# A helical minibinder against a Pedobacter glyoxalase-family protein

The starting design is an 80-residue minibinder that lays its second and third helices against a glyoxalase/fosfomycin resistance/dioxygenase domain-containing protein from Pedobacter.

Target sequence: MSNVIRYASVYIQNETESISFYTQYLKFTFCENVKLGVDEEWWILRKDERAETGIILIKLSTKALSKSTLILHTHDCILAYCRLREAGATELSTPLYSSLGLSFSFYDPNGNKIMLLEERKYNDLEI

Starting binder: GPEEVRVLIKQLKEKKEEYKKNPSEEGERLMVLVYESGREKIKELLRKTKSPEIKKELIELREELRDVMREVVEVIVELQ

From helix 2, Y35 and R39 meet target D76, while E28, V32 and E36 follow the target helix bearing L79, C82, R83 and R85. From helix 3, M69, R70 and V73 cover a largely hydrophobic patch formed by target I78, Y81, P95, Y97 and L102.

All structures and binding effects here are computed estimates, untested by experiment. Each round modifies the working design, meaning the best so far, and residues belong to the binder unless marked as the target's.

## Around target D76 and the adjoining helix

Round 1 combines K56W, D67I and M69L. K56 has no lasting target contact, D67 grazes target Y97, and M69 rests on target I78. Basically, the trio pushes predicted binding downward. L69 still reaches target I78, but neighboring contacts shift, and Q80 loses its hydrogen bond to target R85. No single substitution can be blamed.

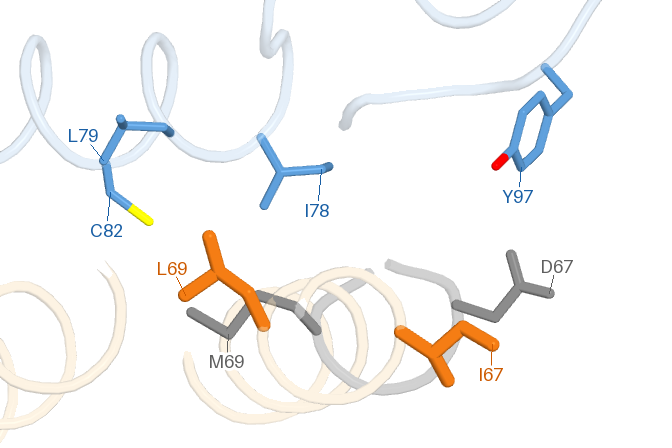
M69L and D67I near target I78 and Y97, with old side chains in gray, new ones in orange and target residues in blue. In every panel, a dashed line is a polar contact in that particular model; the discussion ignores those that don't recur across predictions.

Round 2 tries Y35R, replacing a tyrosine that lies against target D76 and hydrogen-bonds to it. What happens to modeled binding is that it falls steeply, leaving no reliable pose. Arginine could in principle pair with aspartate, so the ring's shape probably matters more here than complementary charge.

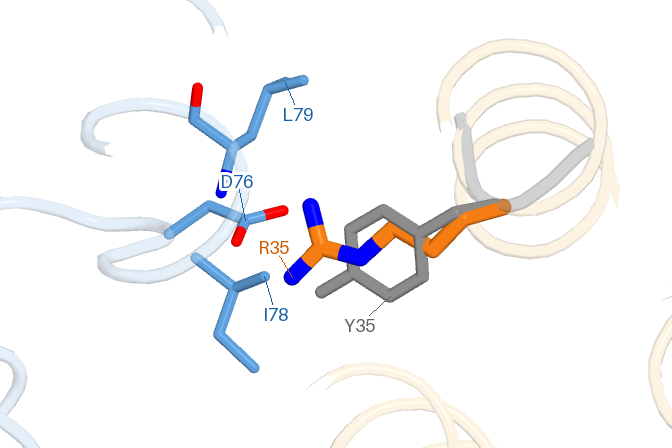
Y35R laid onto the earlier pose, beside target D76, I78 and L79.

Round 3 makes E36K, where the glutamate touches target L79 and forms a salt bridge with target R83. The predicted affinity roughly equals that of the working design, which is retained. K36 puts a positive charge near target R83, while R66 gains a hydrogen bond to target Y97. The original bridge seems dispensable.

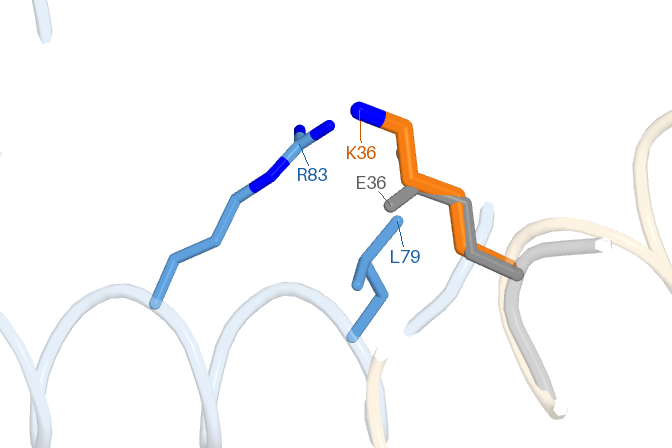
E36K beside target L79 and R83.

Round 4 brings E28D, Y35L and Q80D. E28 and Q80 both make polar contacts with target R85, and Y35 holds target D76. With these in place, the binder is expected to bind far more loosely, and its placement becomes uncertain. Leucine lacks tyrosine's ring and hydroxyl, a plausible cause, though the other substitutions may contribute.

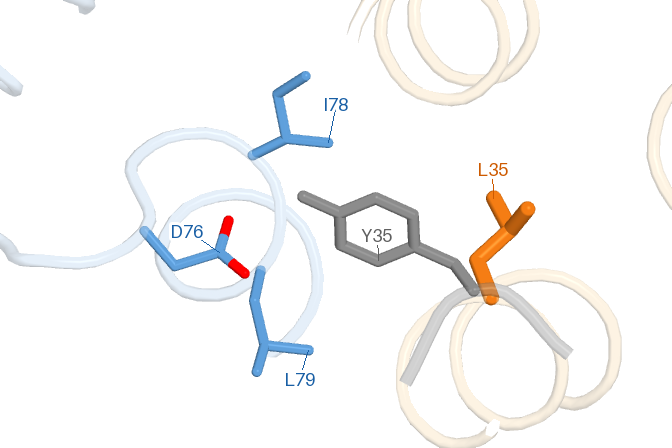
Y35L superimposed on the earlier pose, near target D76, I78 and L79.

Round 5 introduces E28I, V73E and I76Y. E28 pairs with target R85, I76 brushes that same arginine, and V73 sits on target Y81 and P95. The set pushes computed binding sharply downward, with no convincing docked arrangement. I suspect the cost of burying a carboxylate at position 73, but that is not tested alone.

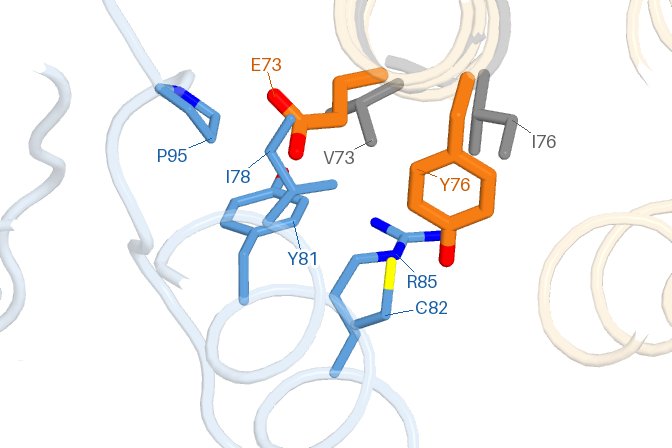
V73E and I76Y laid onto the earlier pose, with target Y81, R85 and P95.

Round 6 returns to the tyrosine on target D76 with Y35W. What happens to predicted binding is that it drops a long way, and the model cannot place the binder reliably. Aromaticity alone appears insufficient, perhaps because the indole is bulkier and holds its hydrogen-bond donor elsewhere.

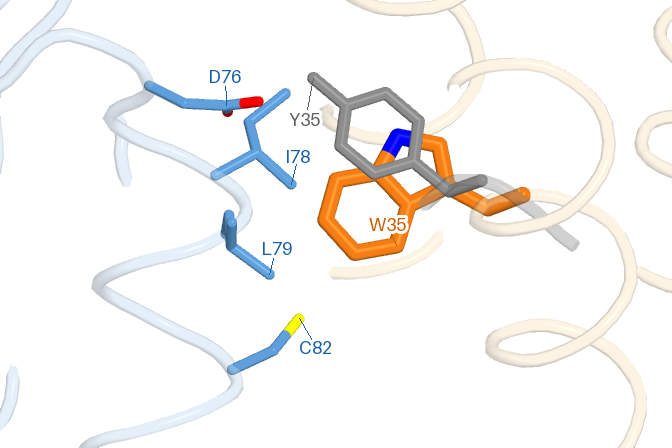
Y35W near target D76, I78, L79 and C82.

Round 7 combines R39E, R70A and V73Y. R39 pairs with target D76, R70 lies across target I78, Y97 and L102, and V73 meets target Y81 and P95. The modeled affinity trails the working design's by a wide margin, without a trustworthy pose. Repulsion at 39, lost packing at 70 and crowding at 73 are all possible causes.

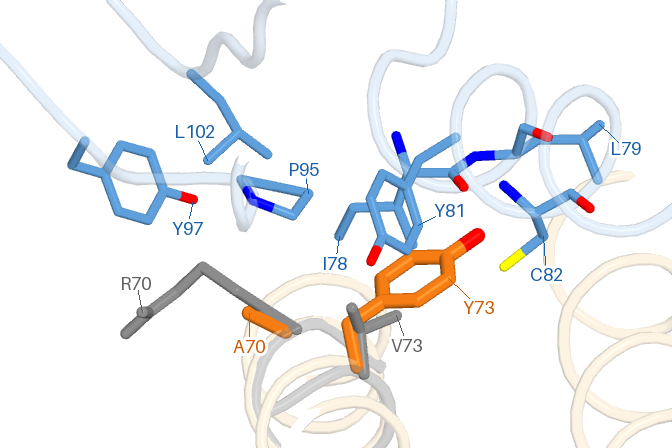
V73Y and R70A overlaid on the earlier pose, with target I78, Y81, P95, Y97 and L102.

## The rim at target Y97, R83 and R85

Round 8 tests D67A, trimming a side chain that only skims target Y97. Once it is made, the binder is predicted to bind about as before, so it is not kept. A67 has no steady partner, and R66 picks up a salt bridge to target D76. The aspartate probably contributes little.

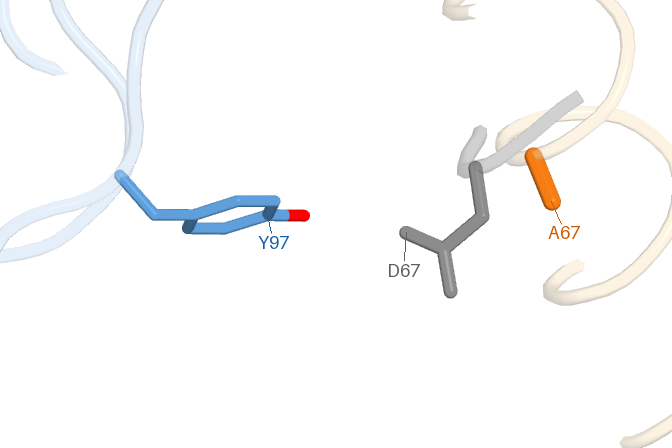
D67A beside target Y97.

Round 9 applies E28Q, V32M and E36I to residues touching target R85, target C82, and target L79 and R83, respectively. Together they drive predicted binding far downward, and no dependable pose emerges. Methionine may crowd the target helix just as the salt bridges disappear, but these effects cannot be separated.

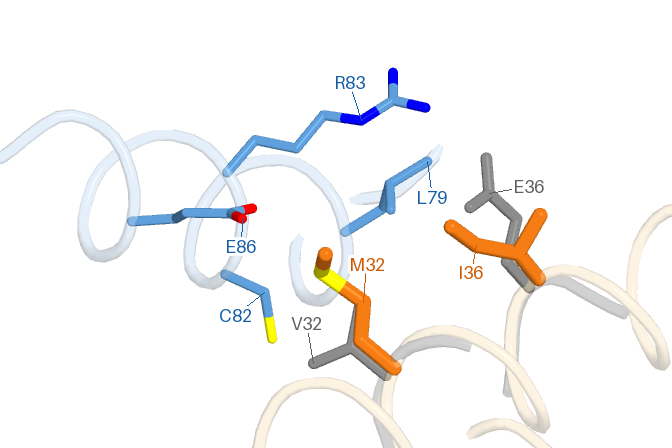
V32M and E36I facing target L79, C82, R83 and E86.

Round 10 makes N22D, E36Q and V77A. N22 is in a loop without steady target contact, E36 meets target L79 and R83, and V77 grazes target Y81 and T94. What happens to computed binding is that it stays essentially put, as does the working design. Q36 hydrogen-bonds to target R83 and A77 remains marginal, again suggesting that position 36 needs no negative charge.

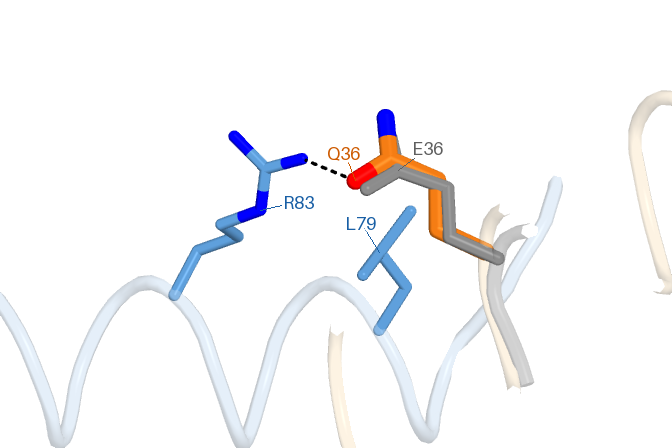
E36Q next to target L79 and R83.

Round 11 changes only the salt-bridge partner of target R85, with E28H. The predicted affinity trails that of the working design. H28 leans on target E86 instead, and I76 settles against target R85. Those contacts apparently fail to replace the charge pair, which seems more valuable than the one at position 36.

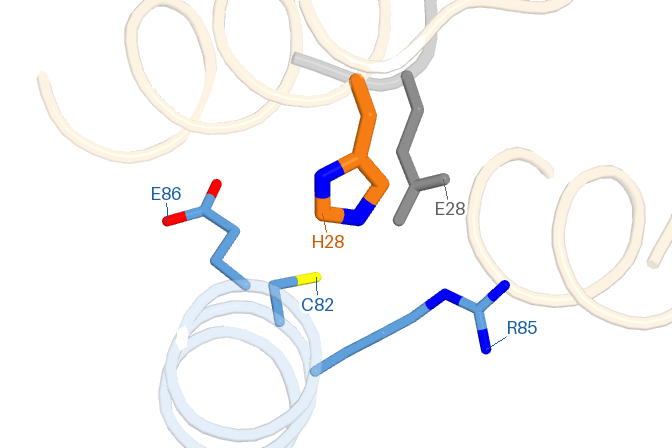
E28H with target C82, R85 and E86.

## The patch around target I78

Round 12 introduces R70I, V73F and V77H. R70 spans target I78, Y97 and L102, V73 covers target Y81 and P95, and V77 lightly touches target Y81 and T94. With these substitutions, the binder is expected to hold much more loosely. F73 extends to target I78 and C82, while I70 loses target I78. The contacts do not readily explain so large a drop, though phenylalanine may be too bulky.

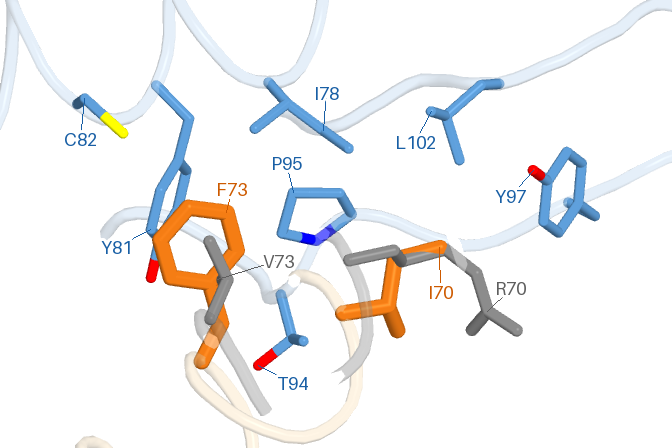
V73F and R70I against target I78, Y81, C82, P95, Y97 and L102.

Round 13 combines K56R, R66E and M69D. K56 has no regular partner, R66 forms a salt bridge with target E118, and M69 contacts target I78. Basically, this sends modeled binding steeply downward, leaving the pose unresolved. Placing one carboxylate near a glutamate and another against a hydrophobic side chain is a likely explanation.

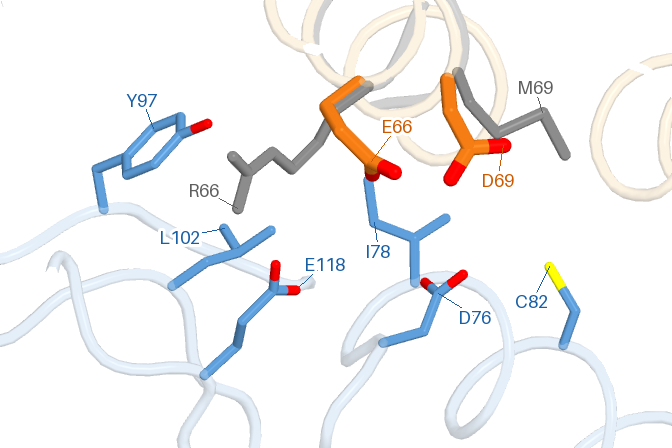
R66E and M69D laid onto the earlier pose, near target D76, I78 and E118.

Round 14 tries V73I at the valine on target Y81 and P95. What happens to predicted binding is that it goes up, and this becomes the working design. I73 keeps both partners and adds target I78, which Y35 now also touches. One extra methylene probably fills spare room without the charge or aromatic bulk tried earlier.

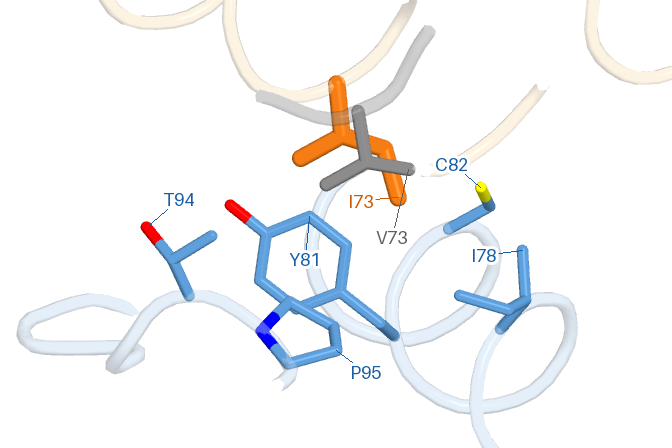
V73I among target I78, Y81 and P95.

Round 15 makes R70L, where the arginine now lies on target I78 and Y97. The computed affinity exceeds that of the working design, so L70 is carried forward with I73. Leucine retains those contacts and reaches target P95 and L102. Arginine was probably serving mainly through its aliphatic stem, and leucine offers such a surface without a charge to accommodate.

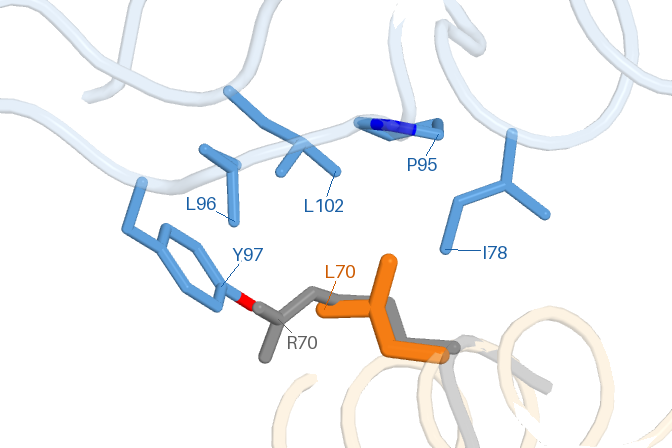
R70L against target I78, P95, Y97 and L102.

## Helix 2 and its neighbors

Round 16 tests R29N, at an arginine in glancing contact with target E86. Once it is in, the binder is expected to bind much as before, and R29 stays. N29 makes no persistent contact, suggesting that this edge interaction is worth little.

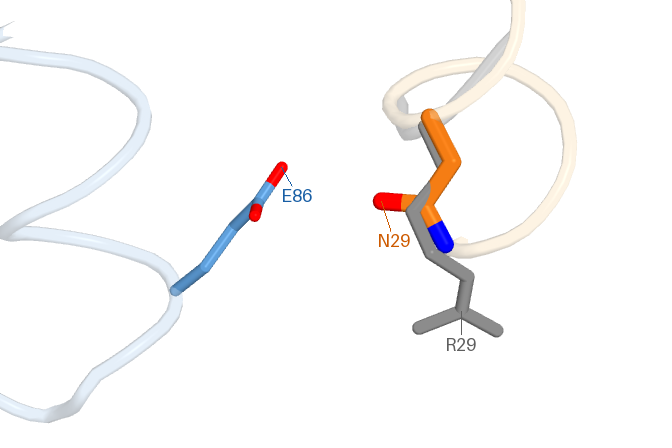
R29N near target E86.

Round 17 makes S37A, at a serine with no stable target contact. This moves predicted binding essentially nowhere and is not kept. A37 does not engage the target either, which likely explains the indifference, although L70 slips off target P95.

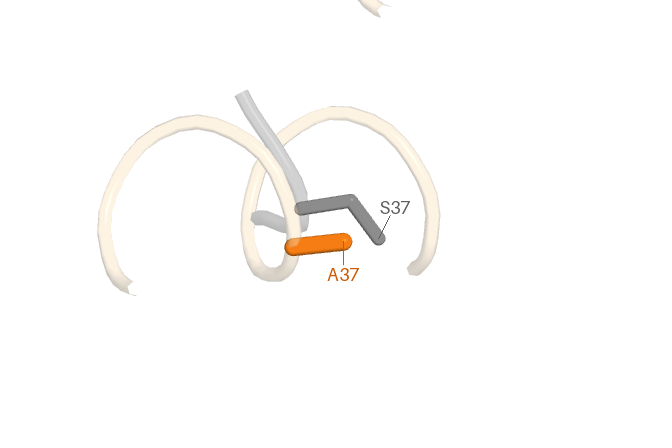
S37A, with no target residue close enough to draw.

Round 18 combines Y35H, L70M and I76V. Y35 hydrogen-bonds to target D76 and also touches target I78 and L79, L70 covers target I78, P95, Y97 and L102, and I76 skims target R85. What happens to modeled binding is that it goes down, so the set is dropped. H35 keeps the hydrogen bond but loses target L79, while M70 and V76 preserve their predecessors' contacts. The smaller ring may be responsible, though it is not isolated.

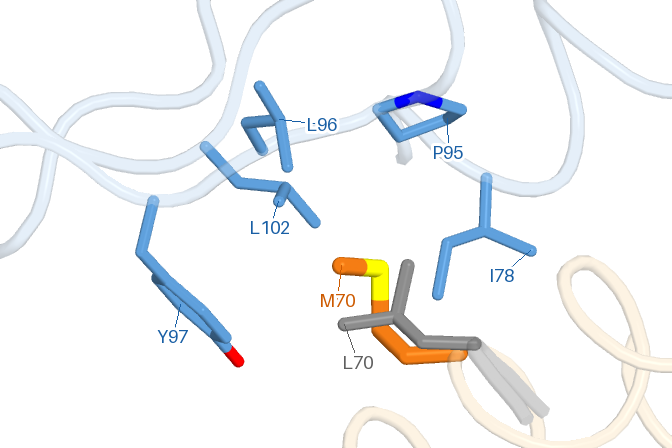
L70M beside target I78, P95, Y97 and L102.

Round 19 brings V32T, R39M and I42V. V32 rests on target C82, R39 now bridges to target D76 and E118, and I42 has no steady target contact. The predicted affinity exceeds the working design's, and all three are kept. T32 stays on target C82, M39 only brushes target D76, and R66 takes up a salt bridge to that aspartate. Meanwhile, D67 loses a hydrogen bond to target Y97 and L70 leaves target L102. Removing R39 might ease competition between arginines, but the contacts do not clearly explain the gain, and no one substitution earns the credit.

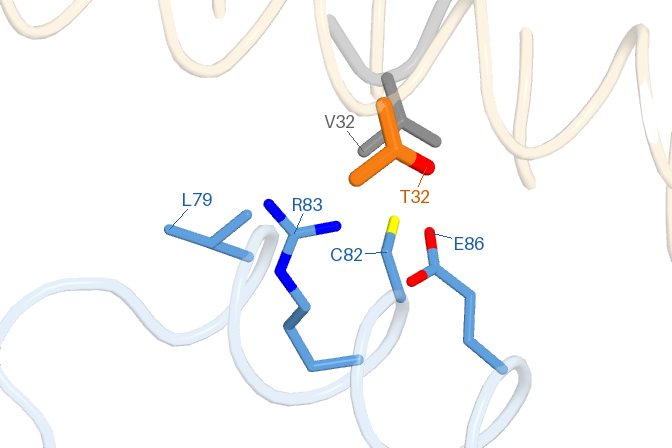
V32T with target L79, C82, R83 and E86.

## What the target wants

The best design comes from round 19 and carries V32T, R39M, I42V, R70L and V73I. It is predicted to bind far better than the start, with a confidently modeled interface.

Final binder: GPEEVRVLIKQLKEKKEEYKKNPSEEGERLMTLVYESGMEKVKELLRKTKSPEIKKELIELREELRDVMLEVIEVIVELQ

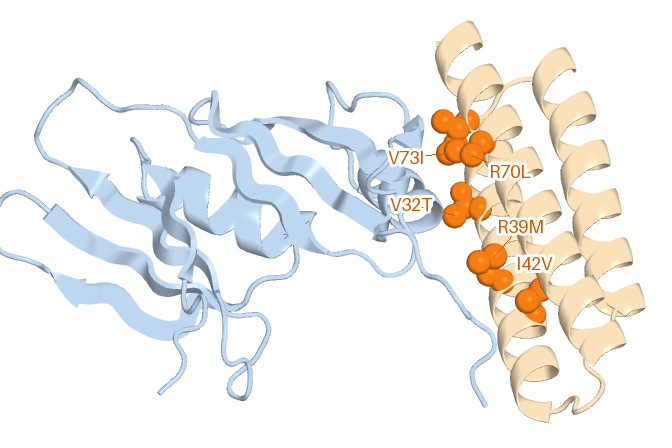
The final complex, with the target in pale blue, the binder in pale orange and side chains that differ from the start as orange spheres.

The predictions favor medium-sized aliphatic side chains over target I78, Y81, P95 and Y97. Leucine at 70 and isoleucine at 73 each help as single substitutions, with M69 retained beside them. At 35 they favor tyrosine, which hydrogen-bonds to target D76 while covering target I78 and L79.

Around that core, they favor glutamate at 28 facing target R85, a small branched residue at 32 on target C82, and arginine at 66 for target D76 and E118, though the evidence at 32 and 66 comes only from combined substitutions. Positions 29, 36, 37 and 67 tolerate some change, and 39 need not be charged.

The models argue against replacing Y35 or putting histidine at 28. Less directly, they also disfavor acidic residues at 39, 66, 69 or 73, and aromatic bulk at 73.